Designing a nanobody against an 8-oxo-dGTP diphosphatase

The target is an 8-oxo-dGTP diphosphatase from Actinomycetes, a type of enzyme that breaks down an oxidized nucleotide. The site spans strands, loops and helices, and mixes aromatic and aliphatic side chains with charged groups and accessible backbone.

Target sequence: MYRWHAPPPRLDIRRLRPRATRVWEAPLVSPIKQFEVVGAVIVADGLVLCAQRGPMGSLAGMWEFPGGKIEPGETPRAALEREISEELRCVVSVRDQVATTRHEYPFGIVTLTTFYCDLLDGTPTLTEHAEVRWLPPGELRGLDWAPADIPAVEKISADLVA

Starting nanobody: EVQLQESGGGLVQAGGSLRLSCAASGRTFSIDVMGWFRQAPGKEREFVAEIEWSDGSTYYADSVKGRFTISRDNAKNTVYLQMNSLKPEDTAVYYCAAAARFGRLKFYWGQGTQVTVSS

Backbone model:
């Protein structure tokens, strides 16, 4: 079940293994708005950068790959470089795609596409995230990941845990 | 992070009007969409109206079209819901909602404001 329930829902959010198939009657009344979002799987010295969402808003305190919305006229690479500079004050080089995940929200559908990134310059500095943590790929599953990020976590584990 | 503060709920006679307000505040953020949802006792939360922040486009649930008007004040990061020709079936807790960005897209809910329409 992937229905989003921000205010006091009884609905329990799956921790790590979302079922991809519980598609609901659409909660949206108007044409479905689409958001294209990118996320960075930053790898340095064999470790993966993990970022914890802040205490407010949806999925507060859960873990995610940092990134954001692709703006009109932006390529996915440019959007990701911009978002990482804004959020973490560092420079990355965008590499191969990791995963694409579709997730439904009250106002529309978000398609998250994650990419491997190399850290070129700077040290990640907190601006909006509650915490950042460098983990070996084999330890990623120990974090409480946002549902949209779980497919990327699984792909990284398959790719990098030999 | 963004906080949403609703106001304007209350008790009103059928056929009457109310205006709800919801102000968004917090540190650096960009609003993509703001809107209103409602939940009547024993029912699921339902969409009422939304406004896209970039161009002001509005969307309404069929049950409120022609009676409710959503509008915004960009300078105050505030959305309004003008509710006219109110009916007893409009009785619900009305929740302000926003989709906003500080990086990854986040969704925020207000605490809700009660609207009661008596016959």
């Amino acid at each position: 079940m992937y229905r989003w329930h921000a205010p006091p829902p009884r609905l329990d959010i799956r921790r790590l293994r979302p079922r991809a198939t519980r598609v609901w009657e659409a909660p949206l009344v108007s044409p479905i708005k689409q958001f294209e979002v990118v996320g960075a799987v930053i790898v340095a010295d064999g470790l993966v950068l993990c970022a914890q969402r802040g205490p407010m808003g949806s999925l507060a305190g859960m873990w995610e790959f940092p990134g954001g919305k692709i703006e009109p006229g932006e390529t996915p690479r440019a959007a990701l470089e911009r978002e990482i500079s804004e959020e973490l004050r560092c420079v990355v080089s965008v590499r191969d795609q990791v995963a694409t995940t579709r997730h439904e929200y009250p106002f529309g559908i978000v398609t998250l596409t994650t990419f491997y990134c190399d850290l070129l310059d700077g040290t990640p500095t907190l601006t909006e995230h509650a915490e950042v943590r460098w983990l070996p790929p084999g330890e990623l599953r120990g974090l409480d990941w946002a549902p949209a990020d779980i497919p990327a976590v699984e792909k990284i584990s398959a790719d990098l845990v030999a | 992070e963004v906080q949403l503060q609703e106001s304007g709920g209350g008790l009103v006679q059928a056929g009457g009007s109310l205006r709800l307000s919801c102000a968004a505040s917090g540190r650096t953020f960009s609003i993509d969409v703001m809107g209103w949802f409602r939940q009547a006792p024993g029912k699921e939360r339902e969409f009422v109206a939304e406004i896209e922040w970039s161009d002001g486009s509005t969307y309404y649930a069929d049950s409120v079209k022609g009676r409710f008007t959503i509008s915004r004040d960009n300078a105050k990061n505030t959305v309004y819901l003008q509710m006219n020709s109110l009916k007893p079936e409009d009785t619900a807790v009305y929740y302000c909602a926003a989709a906003a960005r500080f990086g990854r897209l986040k969704f925020y809910w207000g605490q809700g404001t009660q609207v009661t329409v008596s016959s």

Residues are numbered sequentially along each chain, not by an antibody scheme, and both chains happen to have an F107. At the start, the binder's CDR3 loop makes most of the contacts, including those with target S58, E64 and D149. Structures and outcomes alike are computed, not measured, with each effect judged by comparing predicted interfaces. Each step makes a mutation in the parent sequence, meaning the best design so far.

Step 1. G35R replaces a CDR1 glycine that only grazes target F107. The variant ranks better and becomes the parent sequence. The arginine lies against target F107 and hydrogen-bonds to its backbone, probably using space that glycine leaves empty. Elsewhere, binder R45 and W109 meet target W4, while binder F37 and E52 lose some packing.

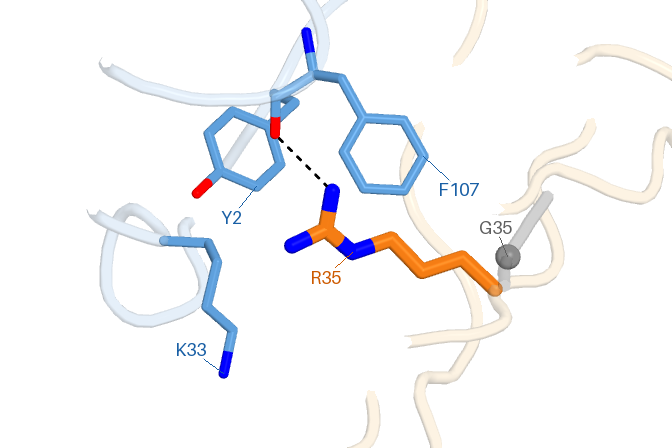
G35R near target Y2, K33 and F107, with the old side chain in gray, the new one in orange and target residues in blue. These views use one predicted model apiece and draw its polar contacts as dashes; the text goes by what most predictions agree on, which may be fewer bonds.

Step 2. R104D changes a CDR3 arginine that forms salt bridges with target E64 and D149, hydrogen-bonds to the backbone of F65 and G67, touches L112 and sits near the like-charged R53. The result is a far poorer predicted binder, and R104 stays. No reliable pose emerges, plausibly because a short, negative side chain cannot replace a long, positive one between acidic partners.

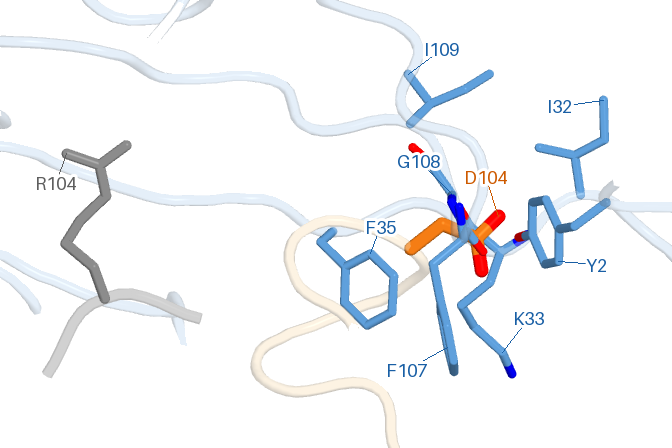
R104D laid onto the parent's pose, with target residues including K33, F35 and F107.

Step 3. A99S adds a hydroxyl to a CDR3 alanine resting against target F35 and F107. The mutation is expected to hurt and is dropped. Serine makes no lasting contact, and the pose shifts, bringing binder F102 to target E86 while binder R101 loses its packing with target K69. This aromatic patch probably prefers a nonpolar neighbor.

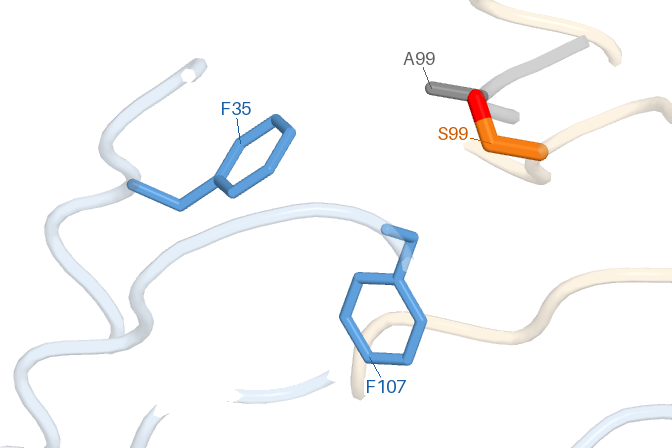
A99S beside target F35 and F107.

Step 4. F107M alters the binder's CDR3 phenylalanine, which nestles among target F35, S58, Y105 and F107 and hydrogen-bonds through its backbone to S58. It ranks far worse, so phenylalanine remains. The variant cannot be placed with confidence. A flexible methionine is likely a poor substitute for a flat ring in an aromatic cluster.

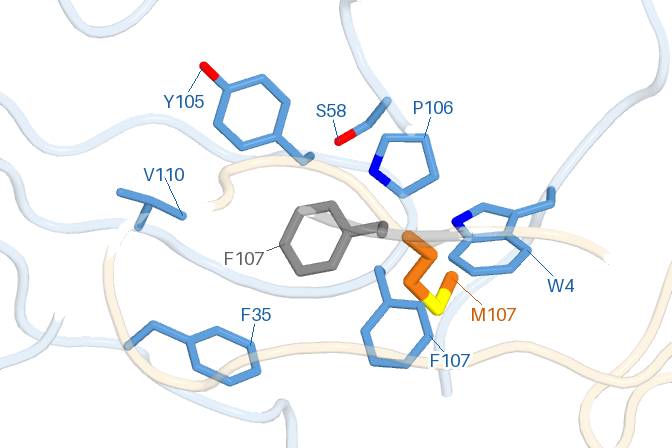
Binder F107M overlaid on the parent's pose, among target F35, S58, Y105 and F107.

Step 5. W53E exchanges a CDR2 tryptophan that has no consistent contact with the target. This is predicted to boost binding and is carried forward. The glutamate makes no steady contact either, so local contacts do not explain the gain. The pose does shift: binder F37 and W109 settle against target F107, W109 also meets P106, and binder E1 leaves target G54 and E128.

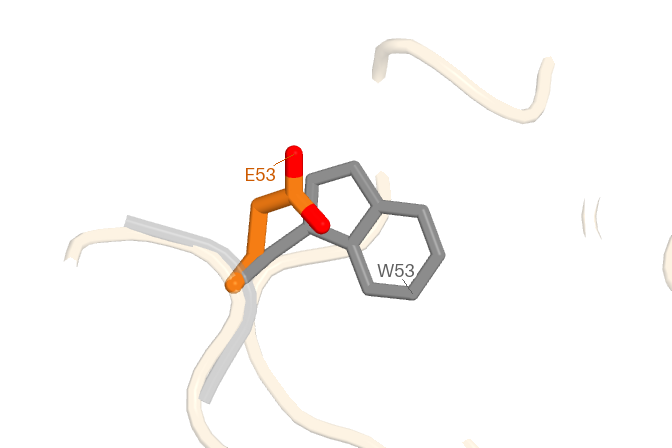
W53E, with no target residue near enough to be drawn.

Step 6. L105Q replaces a CDR3 leucine whose side chain leans on target F35 and whose backbone hydrogen-bonds to target R53. Predicted binding diminishes sharply, and leucine is retained. With no dependable pose to inspect, the likely cause is a polar amide placed against a hydrophobic ring.

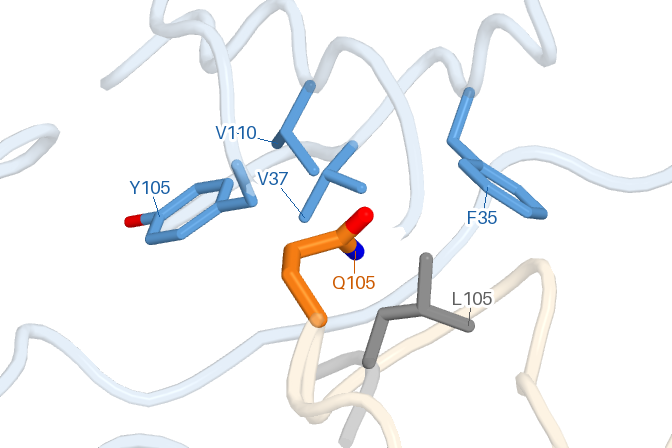
L105Q superimposed on the parent's pose, with target F35, V37, Y105 and V110.

Step 7. A97R lengthens a CDR3 alanine that touches target F107. The variant ranks far worse and is set aside. Its placement is uncertain, but a long, charged side chain probably cannot fit where a methyl group meets the ring.

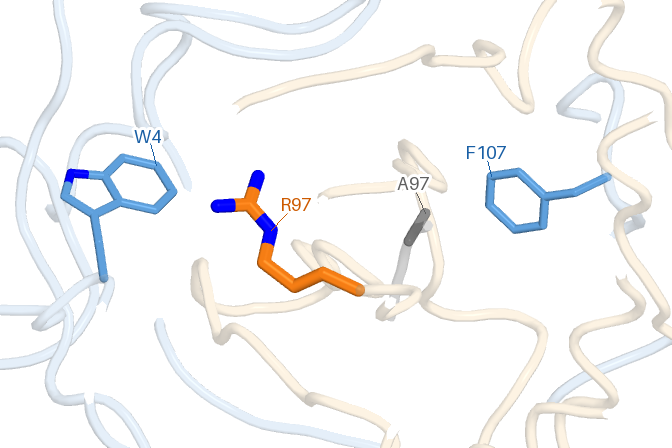
A97R with target W4 and F107.

Step 8. R101I changes a CDR3 arginine that forms a salt bridge with target E71 while lying against the like-charged K69. The mutation is expected to hurt greatly and is not kept. No trustworthy pose results. The short, β-branched isoleucine may give up the salt bridge without reaching anything that compensates.

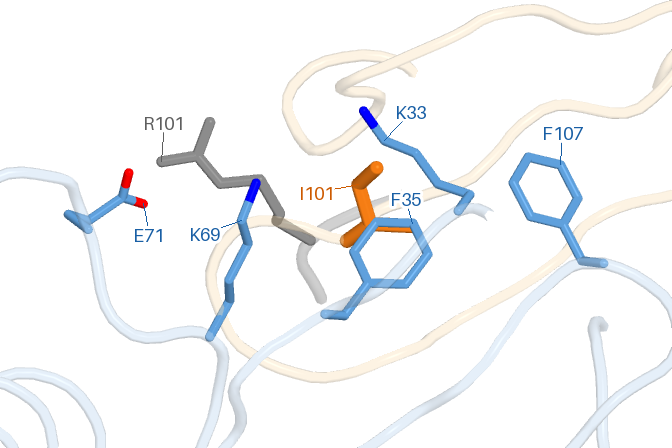
R101I laid onto the parent's pose, near target F35, K69 and E71.

Step 9. F102P replaces a CDR3 phenylalanine that just brushes target E128. This gives a much poorer predicted binder, leaving the parent sequence unchanged. The variant has no well-defined pose, and so slight a contact does not explain the loss. Proline may distort the loop by restricting its backbone and removing an amide hydrogen.

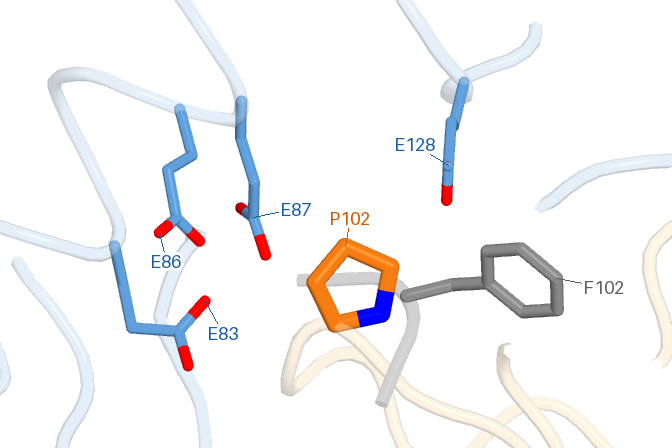
F102P with target E83, E86, E87 and E128.

Step 10. A98D alters a CDR3 alanine in marginal contact with target F107. It ranks far worse, and alanine stays. No convincing pose is found. The added size and charge could disturb the base of CDR3, where the flanking A97 and A99 both meet the target's ring.

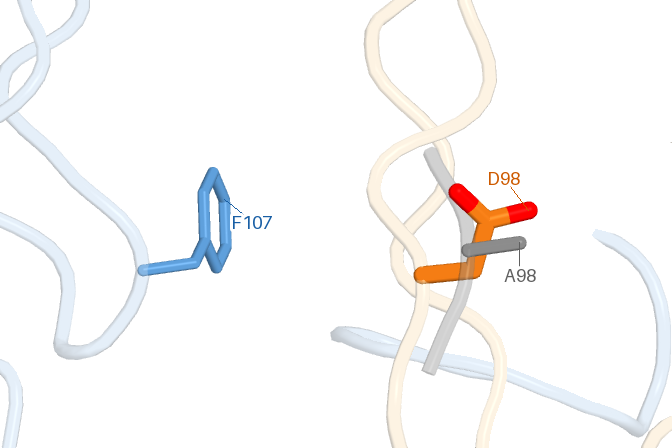
A98D near target F107.

Step 11. F107Y adds a hydroxyl to the binder ring that now contacts target F35, S58, Y105, F107 and V110. The change is predicted to diminish binding greatly and is discarded. The complex cannot be modelled confidently. Taken with step 4, this suggests a snug, nonpolar pocket that suits a ring but has little room for a hydroxyl at its tip.

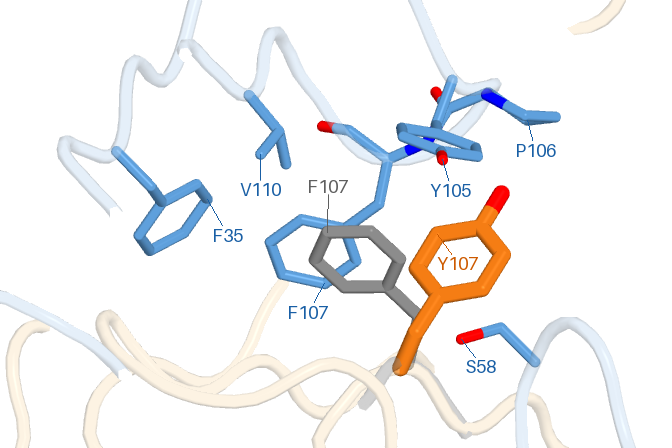
Binder F107Y overlaid on the parent's pose, among target F35, S58, Y105, F107 and V110.

Step 12. R101L returns to the binder arginine that touches target K69 and pairs with E71. The variant ranks worse and is not adopted. Leucine keeps only the packing against K69, so relief of the charge repulsion apparently does not make up for losing E71.

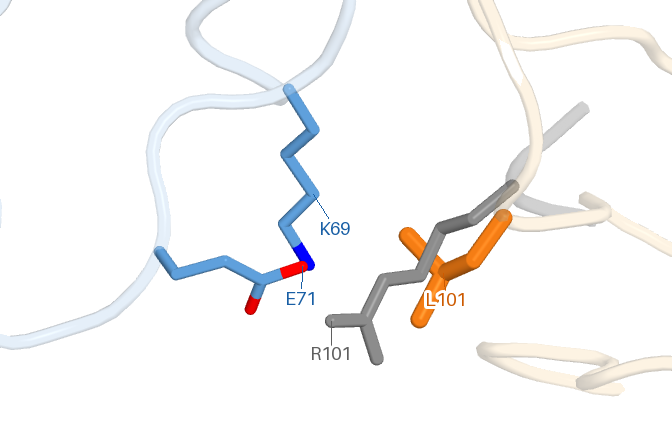
R101L beside target K69 and E71.

Step 13. R101W puts an aromatic side chain in place of that same arginine, next to target K69 and E71. This is a better predicted binder, and it becomes the parent sequence. Tryptophan spreads across target V37, G68 and K69. Its broad, flat face probably repays the lost salt bridge in a way that isoleucine and leucine cannot. Elsewhere, binder Y59 gains contact with target P31, and binder E50 loses a salt bridge to target K33.

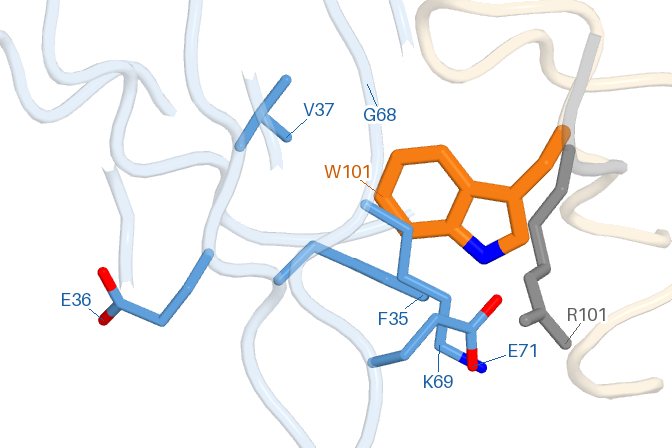
R101W with target residues including V37, G68, K69 and E71.

Step 14. W101M replaces the tryptophan lying over target V37, G68 and K69. It ranks far worse, so W101 is kept. Methionine touches target F35 and K69, and in the shifted pose binder R35 loses its hydrogen bond to target F107, while binder V33 and F37 lose packing. Position 101 therefore seems to reward a broad ring more than hydrophobicity alone.

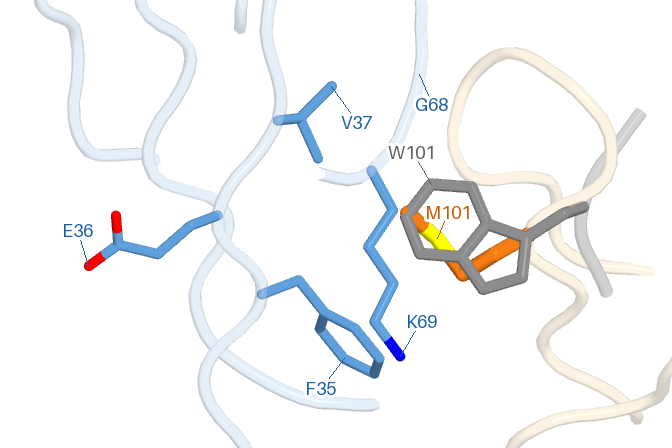
W101M near target F35, V37, G68 and K69.

Step 15. R104I changes the binder arginine that now pairs with target D149, contacts E64 and L112, and hydrogen-bonds to the backbone of F65 and G67. The mutation is expected to hurt severely, and arginine remains. Isoleucine reaches only target R53 and E64, the pose moves, and binder Y59 and K106 lose packing. As with aspartate, the likely problem is the loss of arginine's reach, positive charge and hydrogen-bond donors.

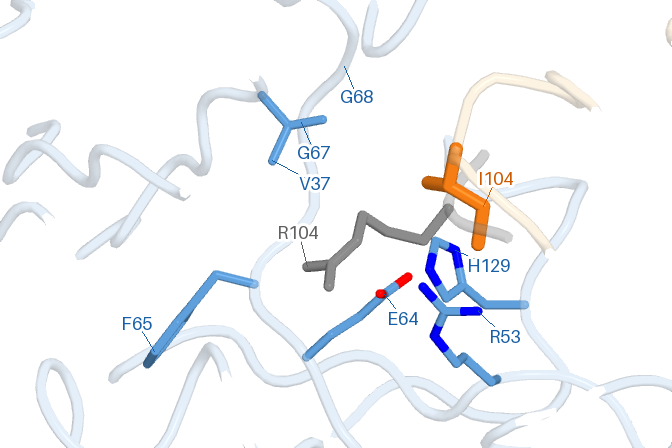
R104I with target residues including R53, E64, F65 and G67.

The best design is G35R/W53E/R101W, which ranks far better than the start and has a confidently predicted interface.

Final nanobody: EVQLQESGGGLVQAGGSLRLSCAASGRTFSIDVMRWFRQAPGKEREFVAEIEESDGSTYYADSVKGRFTISRDNAKNTVYLQMNSLKPEDTAVYYCAAAAWFGRLKFYWGQGTQVTVSS

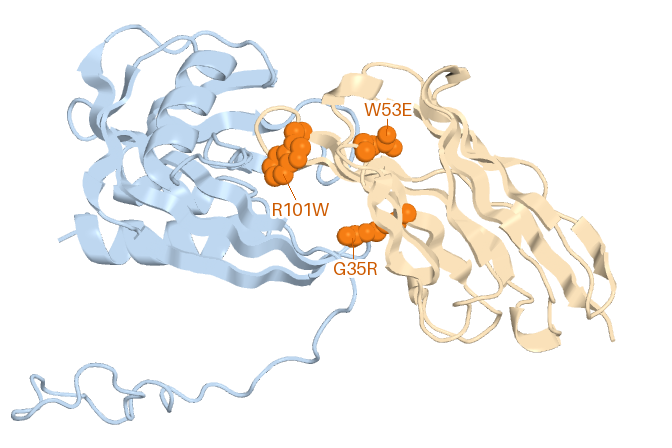
The whole final complex, with the target in pale blue, the binder in pale orange and the side chains of G35R/W53E/R101W as orange spheres.

The predictions favor a binder that surrounds target F107 and F35. In CDR3, this means small, nonpolar alanines at 97 and 99, leucine at 105, and phenylalanine at 107, whose backbone also bonds to target S58. Binder V33, F37 and W109 add packing, and an arginine at 35 reaches both the ring and the backbone of target F107. Nearby, the predictions favor tryptophan at binder position 101, over target V37, G68 and K69, and arginine at 104, engaging target D149 and the backbone of F65. Glutamate is preferred to tryptophan at binder position 53, though no direct contact explains why.

The binder changes to avoid, by the same predictions, are polar or charged replacements at 97 to 99 and at 105, aliphatic side chains at 101, proline at 102, loss of the arginine at 104, and even conservative substitutes for F107.